Student: The target is Immunity protein 63 domain-containing protein from Cellulomonas bogoriensis.

Target sequence: MPFPTWVEEAAVTSAARTLKLDGPSRLTYLRAHLTRQISRLATEFGLEGDDGVPSFSADGESAPAVRVDASGRMHYVARERGRTIFDRTTHDPQELLYWCAKGMAYHAAWSVPVAPESAQDRRALIFATQARLLHRLNPQWAIRWRSEMLAKDWMAHDLAALLPDLPPPDGGR

Starting minibinder sequence: EEDINTRPIYKKLVKKLKEKVEKIKDDPEKLKKVIKELEKKAKKSRPAKSDILLRFVEKLKQILKKR

Predicted structure:
Amino acid sequence: MPFPTWVEEAAVTSAARTLKLDGPSRLTYLRAHLTRQISRLATEFGLEGDDGVPSFSADGESAPAVRVDASGRMHYVARERGRTIFDRTTHDPQELLYWCAKGMAYHAAWSVPVAPESAQDRRALIFATQARLLHRLNPQWAIRWRSEMLAKDWMAHDLAALLPDLPPPDGGR
Amino acid sequence: EEDINTRPIYKKLVKKLKEKVEKIKDDPEKLKKVIKELEKKAKKSRPAKSDILLRFVEKLKQILKKR
């Protein structure tokens, strides 16, 4: 089943308004919603521990940290040895969930066994697995992820040969 | 806000890896050892760093194969 769309994001906002939640309670509702959806992603990808799973309790060092500030802006943060590597922000819960899904699918892709001394480029296996996991949940996430990977200058021109082909989007919808 | 690998933290890593490749390219046992070390590090690293490390693993494997 595809993961939530813009309509479902509006439903989260509408639910908070319908319940007449004040500002702090709306933020609590949003945080609980994000926690539930991230947990659902982890289950769908077969991740059973906290490793690689974003959370509000994470410090960003091992798994990305998720934060929501007073204005409702969501942060997706990675840190390394006390230095912030990135801090992506959005007001759209679906955007945050896409970032979480990309990272968790990458992490889950390492669970595929590889024979010792294999000649296969590990990146090709990881990308194929990541694409399959994303496509199963939301084909548009997989298409977007592939496009973003191809746009990265730092991965060089060999990337197109490593990324899997994807089925086209469902017919005309 | 930026997920491209032009950040200073990865520039030093790439430079160090390039230098290491040049130092060990003629030593098959060091090549094998470094491949294992980089694969372990890549597994524990976030995707952008992991991709960089695995790119160098592939480069080392190709050097080892040509011998």
């Amino acid at each position: 089943m595809p993961f939530p769309t813009w309509v479902e994001e509006a439903a989260v906002t509408s639910a908070a308004r319908t319940l007449k939640l004040d500002g702090p309670s709306r933020l609590t509702y949003l945080r609980a919603h994000l926690t539930r959806q991230i947990s659902r992603l982890a289950t769908e990808f077969g991740l059973e521990g906290d490793d690689g799973v974003p959370s509000f309790s994470a410090d960003g060092e091992s798994a990305p940290a998720v934060r929501v500030d007073a204005s409702g802006r969501m942060h997706y943060v990675a840190r390394e040895r006390g230095r912030t590597i990135f801090d992506r922000t959005t007001h759209d819960p679906q955007e945050l969930l896409y970032w979480c899904a990309k990272g968790m699918a990458y992490h889950a892709a390492w669970s595929v066994p590889v024979a010792p001394e294999s000649a296969q480029d590990r990146r090709a296996l990881i990308f194929a697995t990541q694409a399959r996991l994303l496509h199963r949940l939301n084909p548009q996430w997989a298409i977007r992820w592939r496009s973003e990977m191809l746009a990265k200058d730092w991965m060089a021109h060999d990337l197109a040969a490593l990324l899997p082909d994807l089925p086209p989007p469902d017919g005309g919808r | 806000e930026e997920d491209i690998n032009t950040r200073p933290i990865y520039k030093k890593l790439v430079k160090k890896l390039k230098e290491k490749v040049e130092k060990i390219k003629d030593d098959p046992e060091k090549l094998k050892k470094v491949i294992k070390e980089l694969e372990k590090k890549a597994k524990k690293s976030r995707p952008a760093k992991s991709d960089i490390l695995l790119r160098f693993v592939e480069k080392l494997k190709q050097i080892l194969k040509k011998r």

Tutor: Every structure and binding outcome here comes from computation, not experiment.

Student: What does D3Y do to the starting binder?

Tutor: Predicted affinity falls. In a binder loop, D3 forms a salt bridge with target R88. Tyrosine instead hydrogen-bonds to the backbone of target W154 and rests against A156, which apparently does not repay the lost charge pair. The starting binder remains our template, the best design so far.

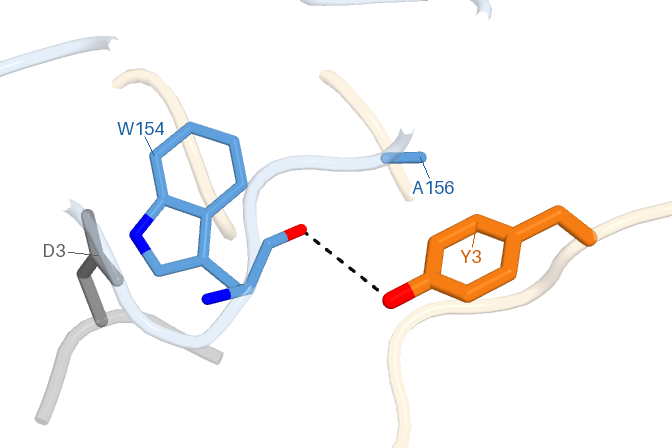
D3Y beside target W154 and A156, with the old side chain gray, the new one orange and target residues blue. Each close-up shows one of several predicted models, with close polar atoms joined by dashes; the text goes by what most predictions agree on, which may be fewer bonds.

Student: What about A48K, in the binder's third helix?

Tutor: Computed binding goes down sharply. A48 sits against target W154, and with lysine the binder has no reliably predicted placement. A long, charged side chain probably fits poorly where a methyl group meets an aromatic ring. Alanine stays.

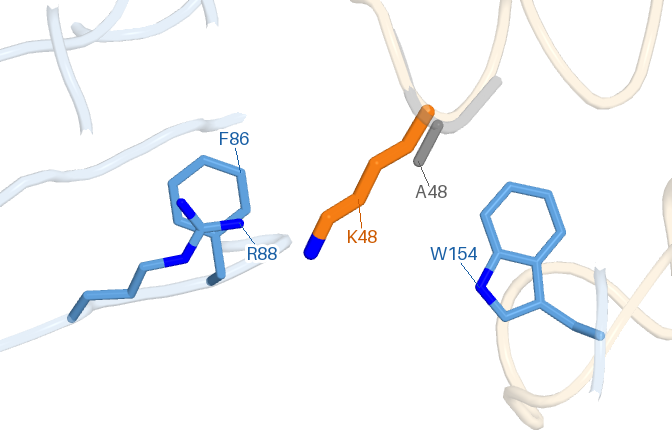
A48K laid onto the earlier pose, with target F86, R88 and W154.

Student: And P47I, next door?

Tutor: It is predicted to diminish binding greatly, so proline stays. P47 lies against target Y106 at the start of the third helix. Branched isoleucine may be too bulky there, though this design's pose is too uncertain to reveal its contacts.

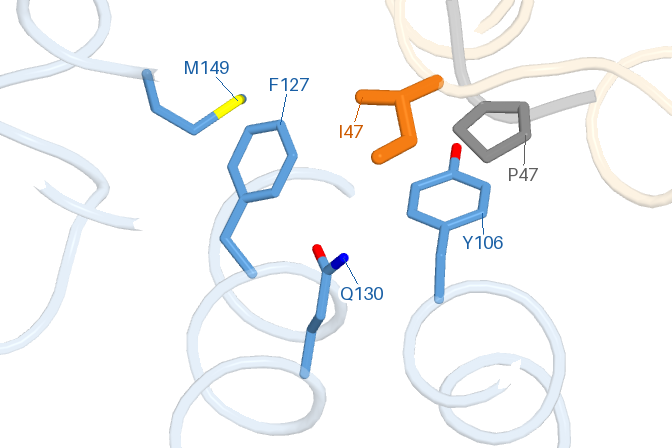
P47I with target Y106, F127, Q130 and M149.

Student: How does K61P fare, farther along that helix?

Tutor: Predicted affinity rises, and this design becomes the template. K61 only grazes target S118 and Q120, and proline makes no lasting contact. Elsewhere, binder D51, V57 and E58 gain packing against target R123, A119 and Q120, respectively, and E58 is no longer near the like charge of target D121. Binder R46 loses its hydrogen bonds to the backbone of target E61 and R79. The benefit may come from removing lysine's charge and letting the helix settle differently.

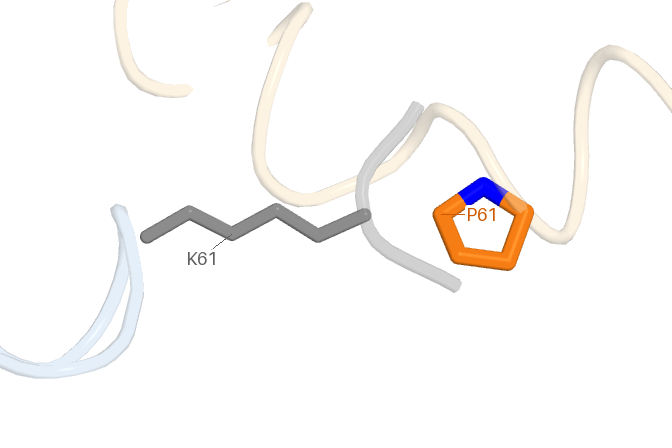
K61P, with no target residue close enough to draw.

Student: What happens with E58D?

Tutor: Computed binding holds about level. Both acids touch target Q120, but the shorter aspartate loses a salt bridge to target R123 while escaping the like charge of target D158. Those effects may cancel. The template keeps E58.

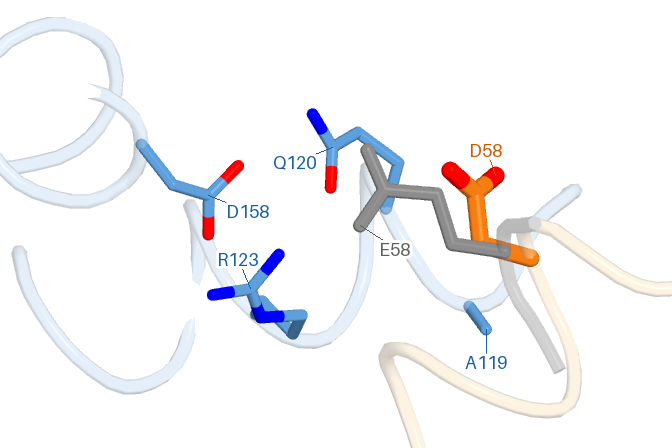
E58D with target A119, Q120, R123 and D158.

Student: Does K16E, in the first helix, make a difference?

Tutor: Predicted affinity is essentially unchanged, and K16 stays. Neither side chain keeps in touch with the target, which likely explains why reversing the charge matters so little.

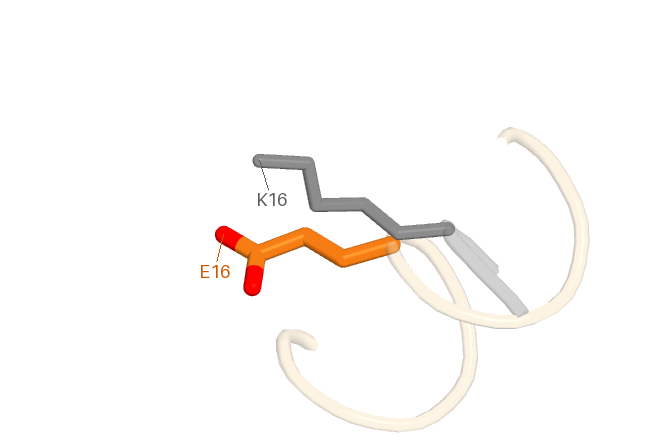
K16E, with no target residue near enough to show.

Student: And R7K, in the same helix?

Tutor: It leaves computed binding about where it is. Either residue leans on target W154, suggesting that both long, positive side chains serve. Binder D3 gains a salt bridge to target K152 without a clear benefit, and the change is not kept.

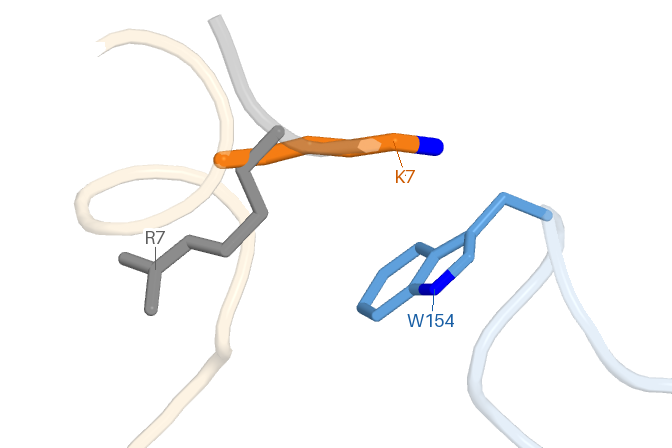
R7K beside target W154.

Student: What does P61E do?

Tutor: This change is predicted to boost binding, and it enters the template. Where proline makes no stable contact, glutamate fits against target S118 and hydrogen-bonds to the backbone of A119. Binder E58 also picks up packing with target A119, while binder D51 loses its packing with target R123. A carboxylate can accept a hydrogen bond from a backbone amide, which plausibly anchors this end of the helix.

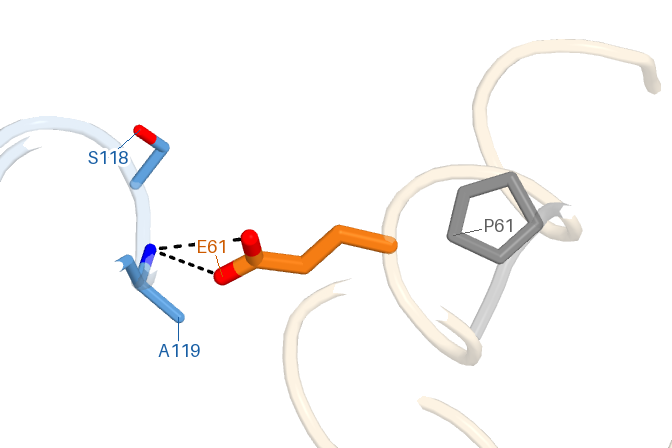
P61E with target S118 and A119.

Student: How about R46K, in the loop before the third helix?

Tutor: Computed binding goes down. Both residues touch target A78, but lysine trades arginine's salt bridge with target E80 for hydrogen bonds to the backbone of target E61 and R79. Positive charge alone seems insufficient, perhaps because arginine's longer reach and broad tip suit E80 better. R46 stays.

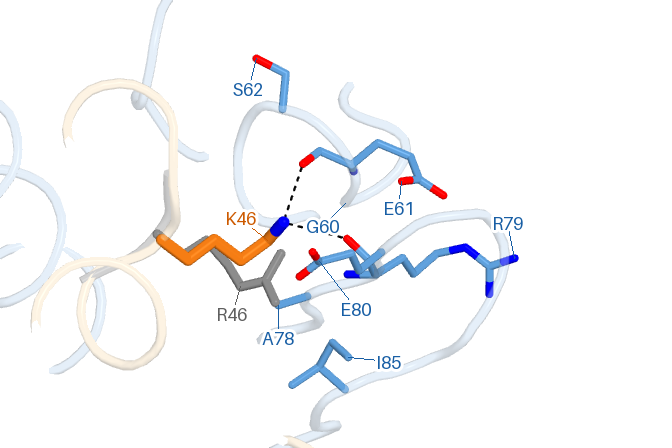
R46K with nearby target residues, including E61, A78, R79 and E80.

Student: What comes of T6E?

Tutor: Predicted affinity holds steady, so the template keeps T6. This first-helix threonine has no persistent partner, whereas glutamate reaches target I85, and binder I9 gains contact with target R83. The added packing seems to contribute little.

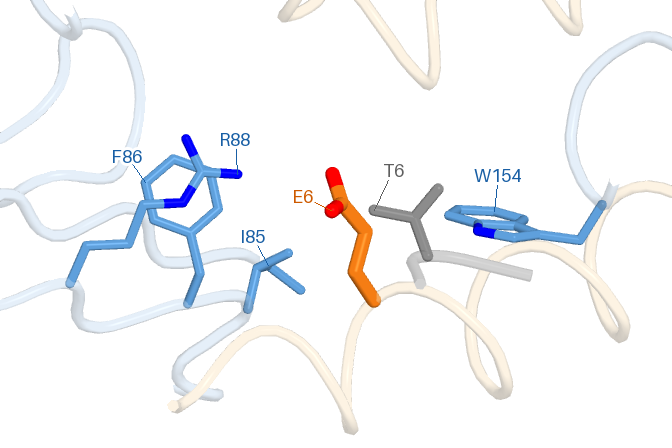
T6E with target I85, F86, R88 and W154.

Student: And E2N?

Tutor: There is no clear shift in computed binding, and E2 stays. Neither residue engages the target from this loop position. Binder D51 regains packing with target R123 while binder K12 approaches the like charge of target R83, possibly offsetting it.

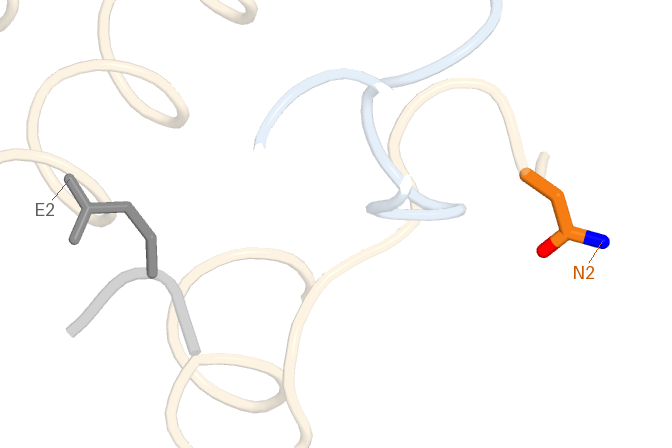
E2N, with no target residue within drawing range.

Student: What does P47A give?

Tutor: Predicted affinity stays about the same. Alanine rests against target Y106 as proline does, so the ring appears dispensable. Taken with P47I, this suggests a spot with room only for a compact side chain. The template retains proline.

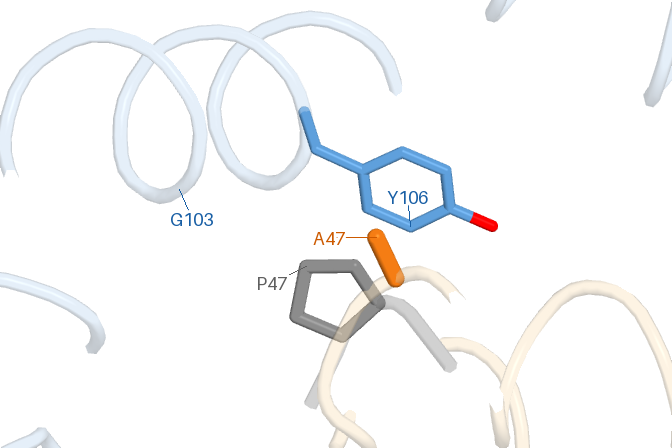
P47A with target G103 and Y106.

Student: How does L54Y fare, midway along the third helix?

Tutor: Predicted affinity falls steeply. L54 nestles among target W110, R122 and R123, whose aromatic ring and arginine carbon chains suit a nonpolar partner. Tyrosine keeps those contacts and adds target A119, but binder R46 loses its salt bridge to target E80. The larger ring may shift the binder enough to disturb that pair. Leucine stays.

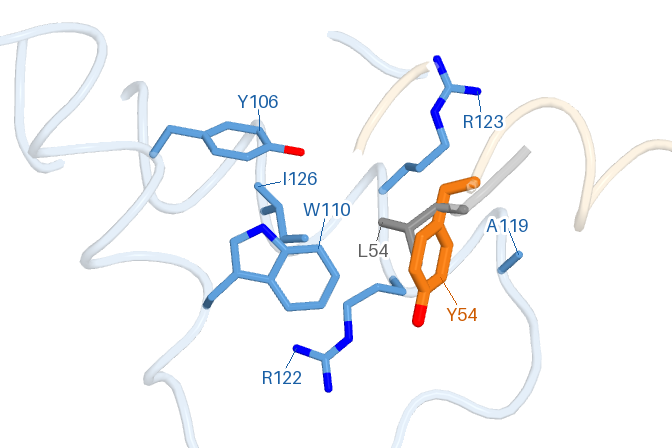
L54Y with target Y106, W110, A119, R122, R123 and I126.

Student: What about E61Y in the binder?

Tutor: It is predicted to diminish binding, so glutamate stays. Tyrosine lies against target E117 and A119, giving up the S118 contact and the hydrogen bond to A119's backbone. Binder E58 also loses its packing with target A119, although it escapes the like charge of target D158. Aromatic packing seems a poor substitute for that hydrogen bond.

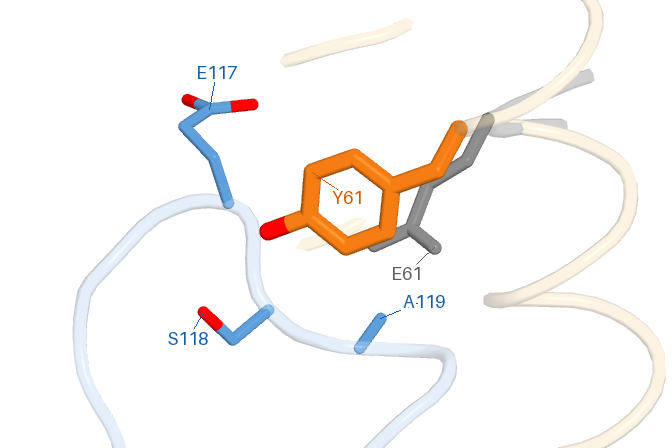
E61Y with target E117, S118 and A119.

Student: Does E1N matter?

Tutor: Computed binding hardly moves, and the change is not kept. Neither residue holds on to the target from the binder's tip. Binder E2 gains packing and a salt bridge with target R88, and the contacts do not explain why that brings no gain.

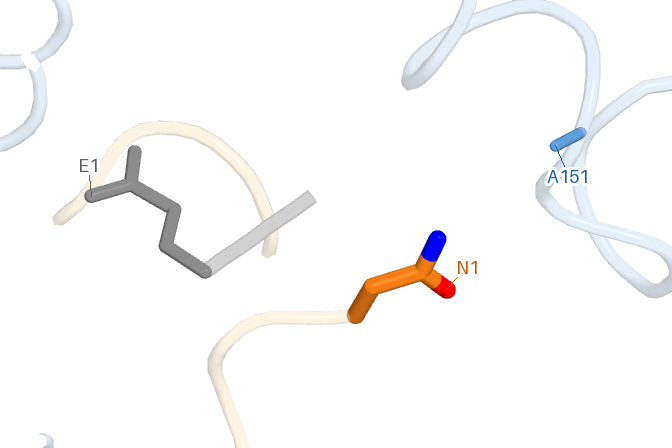
E1N with target A151.

Student: And E1A?

Tutor: Predicted affinity is again about level. Alanine, like glutamate, has no regular target partner, so this position appears tolerant. The template keeps E1.

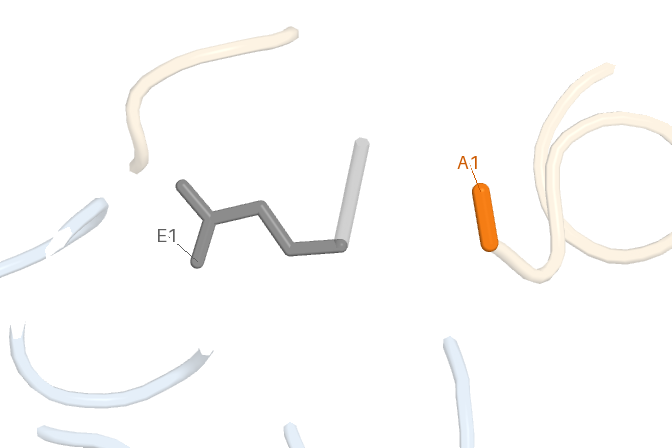
E1A, with no target residue close enough to appear.

Student: What happens with E61R in the binder?

Tutor: Computed binding goes down by a wide margin, and glutamate stays. Arginine loses the hold on target S118 and A119 and finds no steady replacement. Binder V57 and E58 both lose contact with target A119, E58 ends up against the negative target D121, and binder R46 comes off target A78. Since lysine also trails proline and glutamate, positive charge seems unwelcome here, perhaps because the target helix beginning near A119 presents its partly positive end.

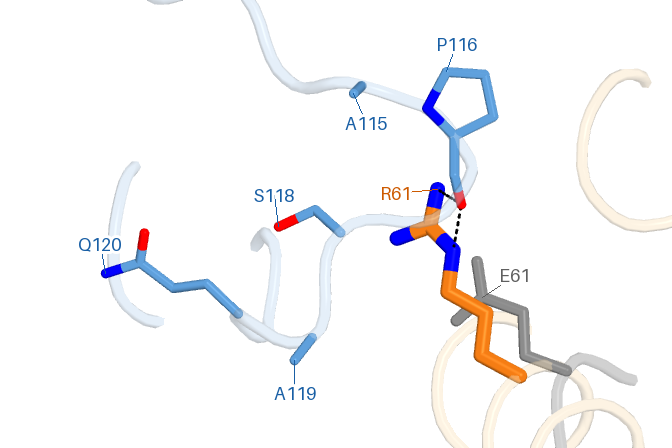
E61R with target A115, P116, S118, A119 and Q120.

Student: Which design is best overall?

Tutor: The template produced by K61P and then P61E. Its only net change is K61E, and its predicted affinity is far above the starting binder's, with a confidently modelled interface.

Final sequence: EEDINTRPIYKKLVKKLKEKVEKIKDDPEKLKKVIKELEKKAKKSRPAKSDILLRFVEKLEQILKKR

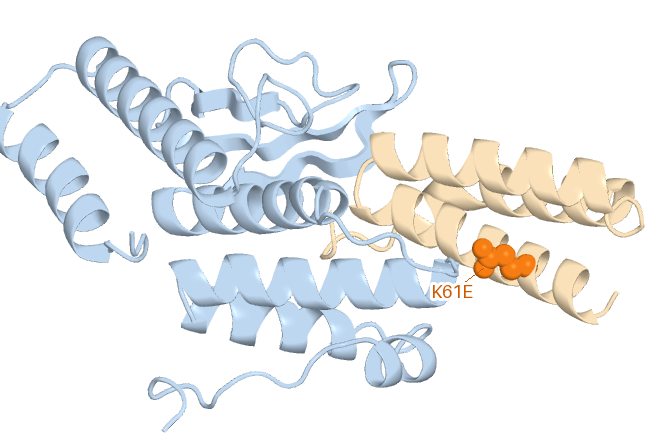
The final complex, with the target pale blue, the binder pale orange and the K61E side chain as orange spheres.

Student: So what does this target want from a binder?

Tutor: The predictions favor an interface built around the binder's third helix and the loop before it. They favor compact residues at its start: proline or alanine at 47 against target Y106, and alanine over lysine at 48. Leucine at 54 suits target W110, R122 and R123. Among polar residues, they prefer aspartate at 3 for target R88, arginine at 46 for target E80, and glutamate at 61 for target S118 and the A119 backbone. Either acid serves at 58.

In the final model, binder Y10 and K49 also engage target E80, binder S50 hydrogen-bonds to target Y106, binder D51 pairs with target R123, and binder A42 and K43 rest on target W110, though no change tests these. The substitutions at 1, 2, 6, 7 and 16 make little predicted difference.

The predictions argue most strongly against isoleucine at 47, lysine at 48, tyrosine at 54 and positive charge at 61. They also discourage trading the salt bridges at 3 and 46, or the hydrogen bond at 61, for other contacts.